The starting design is a nanobody that sits against a largely helical face of a putative two-component response regulator from Fulvivirga, possibly just one domain of that protein. All structures and outcomes here are computed, so any statement about binding is a prediction with no measured affinity behind it.

Target sequence: MKRKKLLIIHKDDSTRREMHNILSHFDFDLVYADDALHGLYAAKSASPDLIISEVNVAILNGLEMCQMIRNDKEIRGIPMILLHNELDLEYIRKAKLIEVNAFLIKPYLDNSLIYAIKSALHEDDLHINKNRRPLRYEDCKVPVLSKVQYA

Starting nanobody: QVQLVESGGGLVQAGGSLRLSCAASGRTISDLIMGWFRQAPGKERDIVAAIFPSGDSTYYADSVKGRFTISRDNAKNTVYLQMNSLKPEDTAVYYCNAIGQDYETGKIKSSWGQGTQVTVSS

Structure prediction before any mutation:
Amino acid sequence: MKRKKLLIIHKDDSTRREMHNILSHFDFDLVYADDALHGLYAAKSASPDLIISEVNVAILNGLEMCQMIRNDKEIRGIPMILLHNELDLEYIRKAKLIEVNAFLIKPYLDNSLIYAIKSALHEDDLHINKNRRPLRYEDCKVPVLSKVQYA
Amino acid sequence: QVQLVESGGGLVQAGGSLRLSCAASGRTISDLIMGWFRQAPGKERDIVAAIFPSGDSTYYADSVKGRFTISRDNAKNTVYLQMNSLKPEDTAVYYCNAIGQDYETGKIKSSWGQGTQVTVSS
Repeated sequence: MKRKKLLIIHKDDSTRREMHNILSHFDFDLVYADDALHGLYAAKSASPDLIISEVNVAILNGLEMCQMIRNDKEIRGIPMILLHNELDLEYIRKAKLIEVNAFLIKPYLDNSLIYAIKSALHEDDLHINKNRRPLRYEDCKVPVLSKVQYA
Repeated sequence: QVQLVESGGGLVQAGGSLRLSCAASGRTISDLIMGWFRQAPGKERDIVAAIFPSGDSTYYADSVKGRFTISRDNAKNTVYLQMNSLKPEDTAVYYCNAIGQDYETGKIKSSWGQGTQVTVSS
């Protein structure tokens, strides 16, 4: 069975560490990019099964990147999740127009991220990374804060 | 490592046209994402257009759609930006960008040219 490949596009280390801490518990092939142009290259060259990106990334904004992906015949079908640090109805409207699969506002709950990933991949369960301890109930009960805890 | 040199900028009247060139050396551009960005004084560098290596898929910022065309000539190792129907708000320094895997380190790397000034007078 082939591992699902996730491309994570972030502006700073805090988002990268958040994603790593949660997603490393699952059997994913994680690819990181620290700006939108590296993200576009990785999307073309690695053909990920899912793209997760901040809206505020370096070089171009995440919505512009998503539009470029939707314009490319080879990668237009890759599901995408956008992360933003404020509620912005115009960005949400634009994300819907370009068929972004989910739009999450930071801070978000770990379970909200996991649910969005399951939905985008059309998977009922995520495979556990055999080289990592499984997520425990305590790991998933993040307080009212929506963002991922750092390791 | 790729070196990029832009040319073709200048002063042009509103409604006019310019063609920018980006000559690459040190590496072929056939497997690189090539792009044009611009920076007006006091503003951040914004994407204008990009062209993907395989299949030549393209992207254009909304402000330039229908007026600008990005293209590449792999045989000449050169990327072009044809700019038609120019407006004063197109005034900026235009930068060529290349992104791809660095053969020495295996990491994805971005390279920039020095820029070429485009000034559109009303």

Numbering runs sequentially along each chain and follows no antibody scheme. The nanobody's I33 in CDR1 and I99, Q101 and I108 in CDR3 gather around the target's helical stretch from L37 to A42. Its CDR2 residues F52, S57 and Y59 cover the target's L40, K44, Q67, M68 and D72, while framework F37 and I47 together meet the target's L37, I59, L60 and M68. Each step is compared with the baseline, the best design up to that point.

## Arginine at 52

What does F52R do to the binder, replacing a CDR2 ring that rests on the target's L40, K44 and M68? The change is computed to be unfavorable, and no reliable pose emerges. Arginine probably suits the site poorly because it brings a positive charge near the target's K44 and onto the nonpolar L40 and M68.

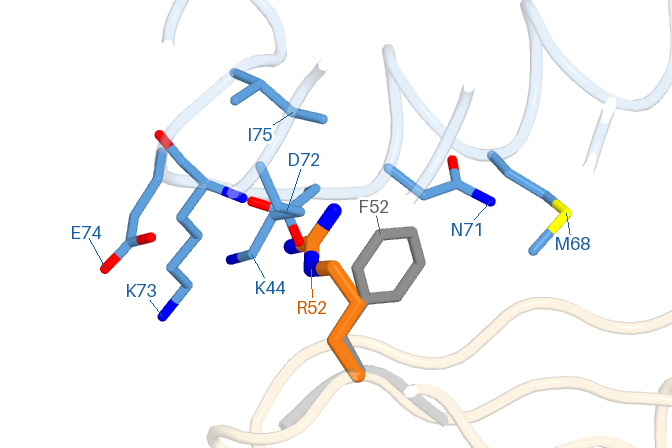
F52R is overlaid on the earlier pose near target K44, M68 and D72, with the old side chain gray, the new one orange and target residues blue. Dashes in these pictures mark polar contacts in a single prediction; the text goes by what most predictions agree on, which may be fewer bonds.

## Serine at 59

How does the binder fare with Y59S, where the CDR2 tyrosine lies against the target's Q67 and M68? This step is computed to be unfavorable, leaving the binder's placement uncertain. Serine is small and polar, and likely cannot replace the surface that the ring lays over the methionine.

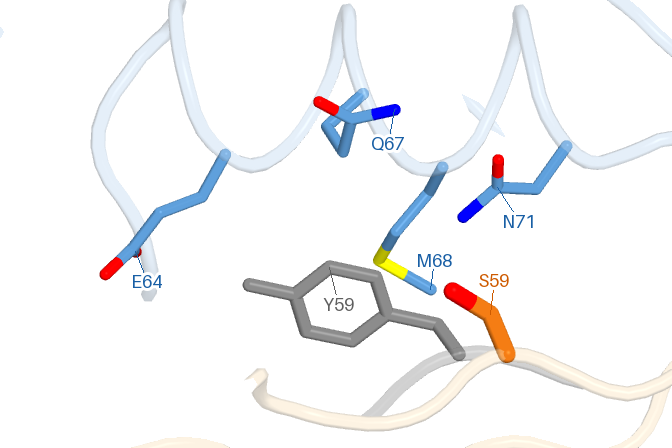
Y59S is shown with target E64, Q67, M68 and N71.

## Positions 54 and 99

What follows from pairing S54G with I99V? The binder's S54 in CDR2 only grazes the target's K44 and E74, while I99 in CDR3 presses on L37 and H38. Together the changes are computed to be strongly favorable, and both enter the baseline.

G54 makes no lasting contact, and V99 sits against the target's L37 and Y41. The binder's S110 gains a hydrogen bond to target H38, while its I47 leaves target M68. The smaller valine may let CDR3 settle more closely, but glycine could also ease the CDR2 turn, so neither change can take the credit alone.

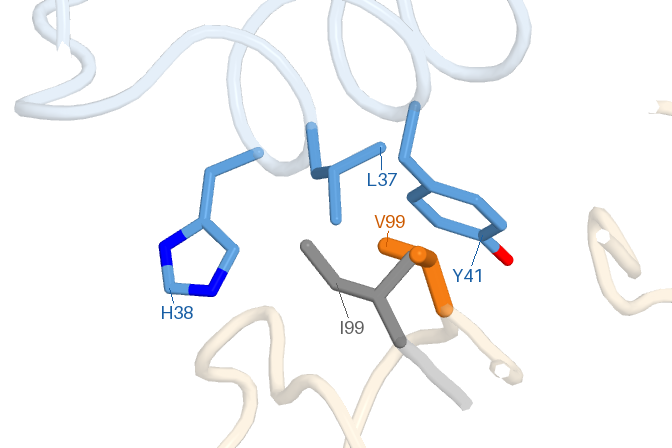
I99V is shown with target L37, H38 and Y41.

## Isoleucine at 59

And if Y59I puts a branched hydrocarbon where the binder's tyrosine meets target Q67 and M68? The result is computed to be about neutral, so tyrosine stays. The binder adopts a different pose, with its I59 on the target's L40 and M68. Alongside the serine result, this suggests that nonpolar bulk matters here, though the new pose blurs the comparison.

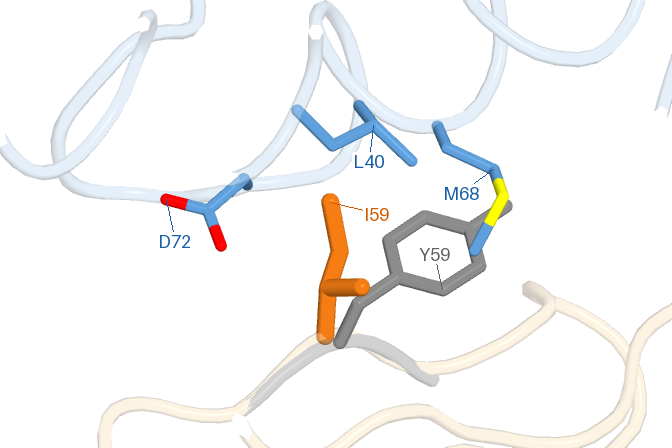
Y59I is shown with target L40, M68 and D72, the old binder overlaid on the new pose.

## Leucine at 33

Does shape matter in I33L, which swaps isomers at a CDR1 position touching the target's L40 and Y41? The swap is computed to be favorable and is carried forward.

L33 keeps both partners and also reaches target L37, perhaps because leucine branches farther from the backbone. Nearby packing rearranges: the binder's I47 gains target L37 and I59, and its Y59 trades Q67 for L60. The binder's F37 loses target L60, and its W112 loses target L37.

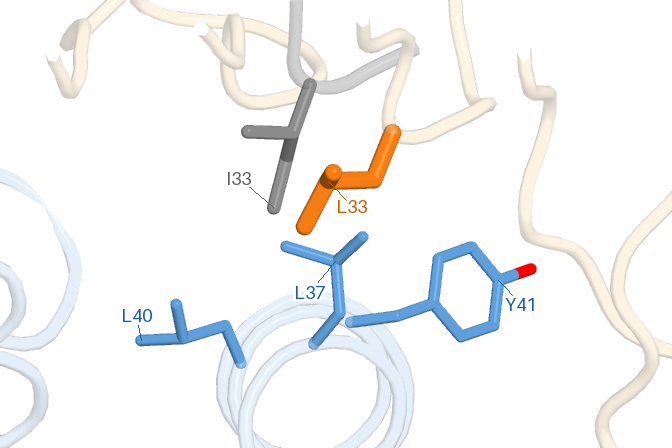
I33L is shown with target L37, L40 and Y41.

## Positions 33 and 52

What happens when L33H and F52Y arrive together? The binder's L33 contacts target L37, L40 and Y41, and its F52 contacts L40, K44, M68 and D72. The pair is computed to be strongly unfavorable, with no dependable pose. Both changes add polar groups near the target's L40, where burying them may be costly, but their effects cannot be separated.

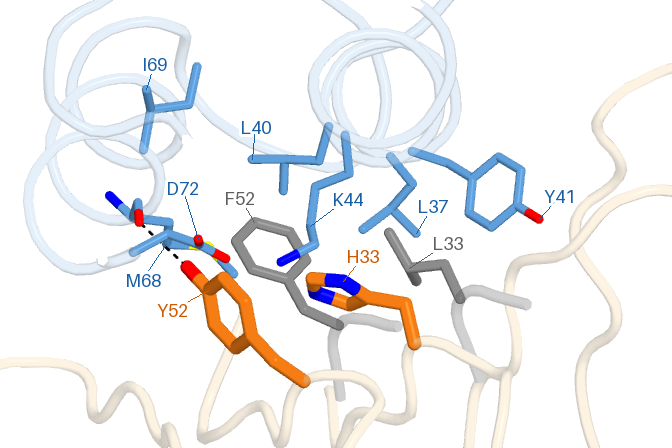
L33H and F52Y are shown with target residues including L37, L40, Y41, K44 and M68.

## Lysine at 106

What about G106K, at a CDR3 glycine with no consistent hold on the target? Its effect is computed to be essentially neutral, and the baseline stands. The lysine finds no lasting partner either, so its charge presumably stays in solvent.

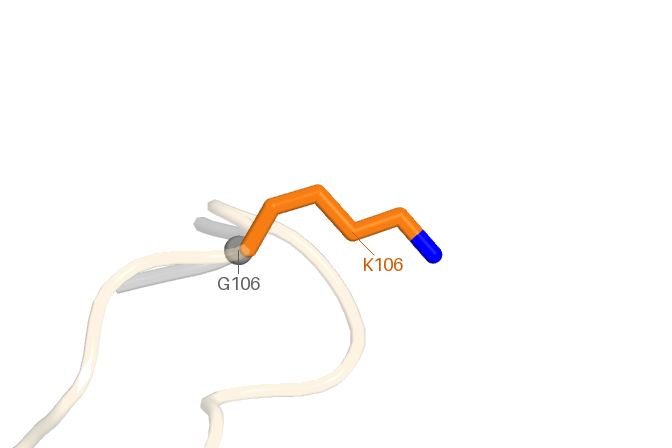
G106K is shown with no target residue near enough to be drawn.

## Positions 31 and 100

How do D31F and G100W play out, at CDR1 and CDR3 positions that each just brush the target's Y41? The combination is computed to be unfavorable and is dropped.

Both new rings still only skim that tyrosine, and the pose shifts. The binder's L33 and I47 lose target L37, and I47 also loses target I59. New packing appears from binder F37 to target L60, I47 to M68 and Q101 to Y41. The added bulk seems to displace the binder while making little contact of its own.

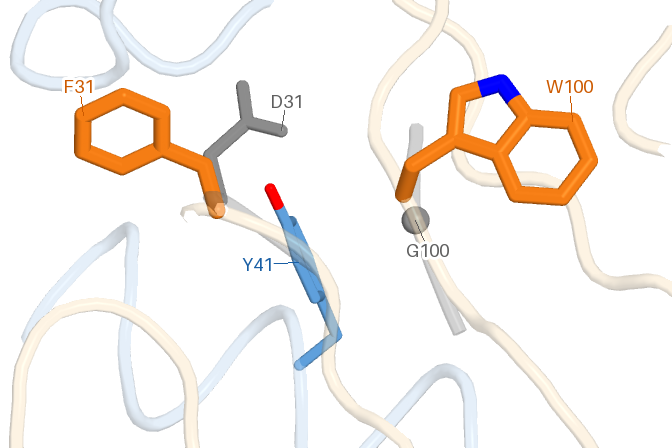
D31F and G100W are shown with target Y41, the old binder overlaid on the new pose.

## Leucine at 99

What comes of V99L, lengthening the CDR3 valine now nestled among the target's L37, H38 and Y41? This change is computed to be highly unfavorable, and the binder has no trustworthy pose. The space is probably tight: it accepts valine and isoleucine, which branch next to the backbone, but apparently not leucine's more distant fork.

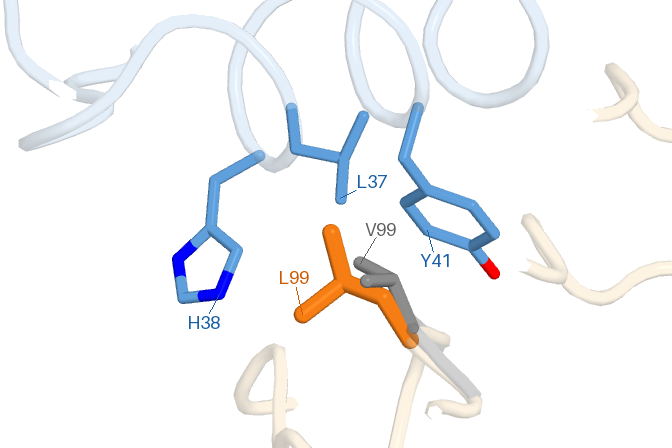
V99L is overlaid on the earlier pose with target L37, H38 and Y41.

## Positions 33 and 110

How does the interface respond to L33E with S110R? The binder's L33 lies on target L37, L40 and Y41, and its S110 in CDR3 hydrogen-bonds to H38. The two charges together are computed to be strongly unfavorable.

E33 still touches target L37 and Y41 and hydrogen-bonds to the Y41 backbone, but loses L40. R110 exchanges the H38 bond for a salt bridge with target D35, and the binder's F52 loses target D72. The new polar links may not repay the cost of burying a carboxylate, although either change could be responsible.

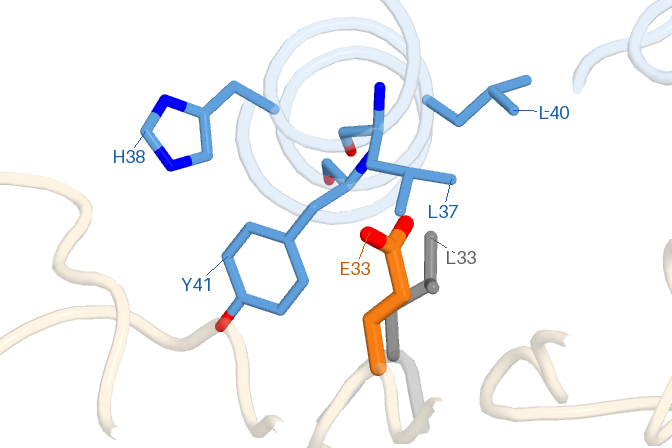
L33E is shown with target L37, H38, L40 and Y41.

## Tryptophan at 99

What does V99W do where the binder's valine meets target L37, H38 and Y41? Tryptophan is computed to be very unfavorable, and no convincing pose is found. As with leucine, crowding against the target helix is the likely cause.

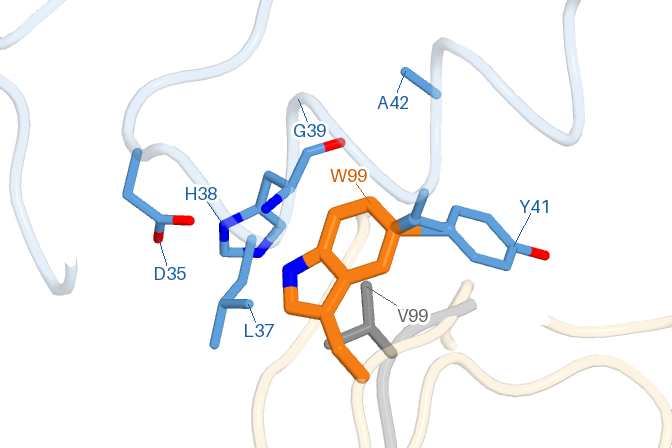
V99W is shown with target residues including L37, H38, Y41 and A42.

## Threonine at 57

What is the effect of S57T, at the CDR2 serine that touches and hydrogen-bonds to the target's D72? The change is computed to be favorable and joins the baseline. T57 keeps the same interactions, so the contacts do not explain the gain. Its extra methyl may help hold the hydroxyl in position.

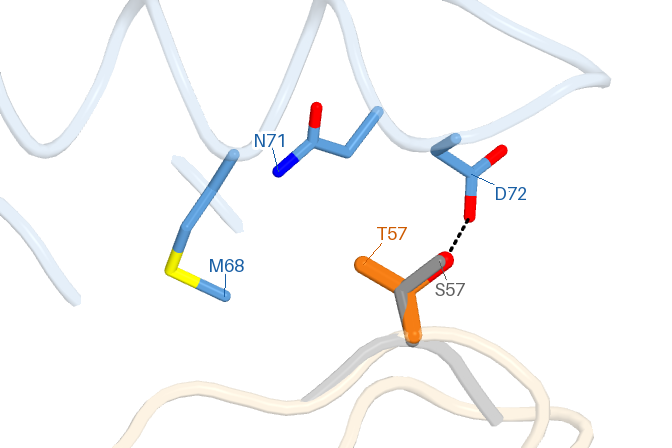
S57T is shown with target M68, N71 and D72.

## Tyrosine at 101

Where does Q101Y lead, given a backbone hydrogen bond between this CDR3 glutamine and the target's Y41? The step is computed to make little difference, so glutamine remains. Y101 keeps the bond and adds packing against target Y41, suggesting that a ring is tolerated here but contributes little.

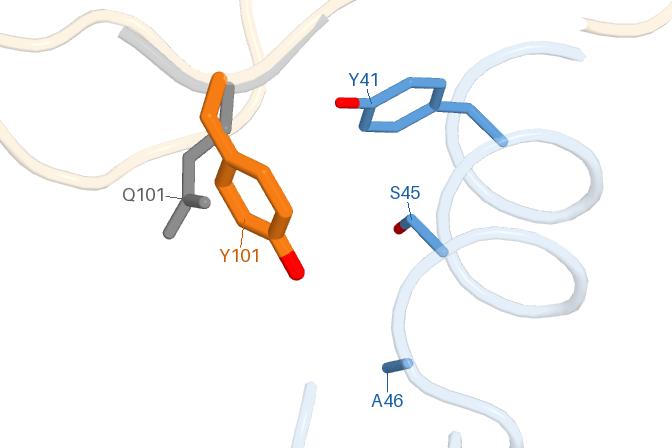
Q101Y is shown with target Y41, S45 and A46.

## Positions 56 and 108

What results from D56G with I108P? The binder's D56 in CDR2 has no regular partner, while I108 in CDR3 covers target H38, Y41 and A42. The pair is computed to be roughly neutral and is not kept. G56 stays clear of the target, and P108 retains H38 and Y41 but loses A42. That contact may be dispensable, unless the two changes offset each other.

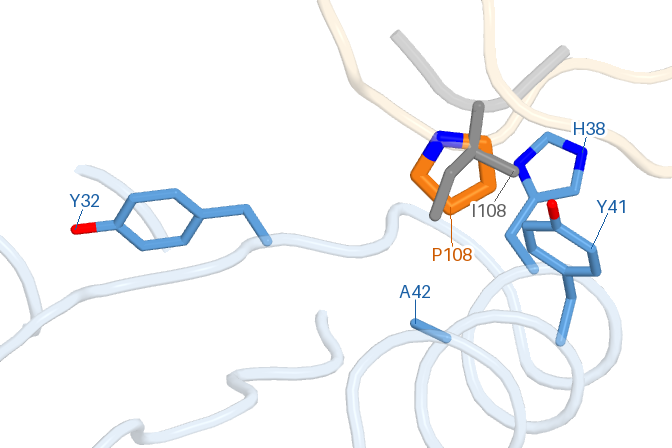
I108P is shown with target Y32, H38, Y41 and A42.

## Leucine at 52

How does F52L fare, with the binder's ring now resting on target L40, M68, D72 and I75? Leucine is computed to be favorable and becomes part of the baseline.

L52 keeps target L40, M68 and D72, gives up I75 and picks up K44. The binder's P53 gains a backbone hydrogen bond with target K44, and its Y59 gains a hydrogen bond to E64. Unlike arginine or tyrosine, leucine adds no polar group, and its smaller size may let CDR2 draw closer.

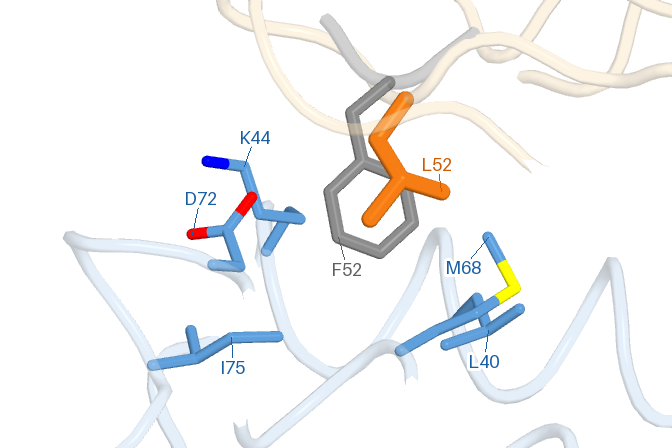
F52L is shown with target L40, K44, M68, D72 and I75.

## What the target wants

The best design overall carries I33L, F52L, S54G, S57T and I99V. It is computed to be far more favorable than the start, with a confidently predicted interface.

Final nanobody: QVQLVESGGGLVQAGGSLRLSCAASGRTISDLLMGWFRQAPGKERDIVAAILPGGDTTYYADSVKGRFTISRDNAKNTVYLQMNSLKPEDTAVYYCNAVGQDYETGKIKSSWGQGTQVTVSS

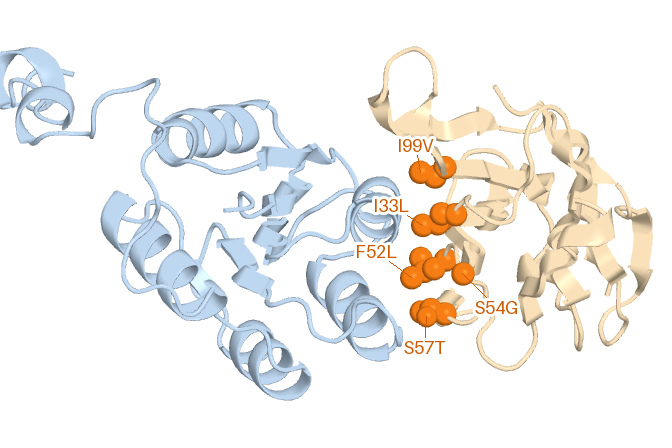
The final complex is shown with the target pale blue, the binder pale orange and the side chains that differ from the start as orange spheres.

The predictions favor closely fitted nonpolar side chains at the center: leucine at binder positions 33 and 52 and valine at 99, covering the target's L37, L40, Y41 and M68. The binder's F37 and I47 extend this patch to target I59 and L60, while I108 covers H38 and Y41. Binder position 59 appears to need bulk over target M68.

Around that center, the favored design places hydrogen bonds from binder T57 to target D72, Y59 to E64 and S110 to H38, with backbone bonds from P53 to K44 and Q101 to Y41. The predictions argue against leucine or tryptophan at binder position 99, arginine at 52 and serine at 59. Less certainly, since these changes come in pairs, they also discourage polar or charged groups at 33, tyrosine at 52, arginine at 110 and large rings at 31 and 100.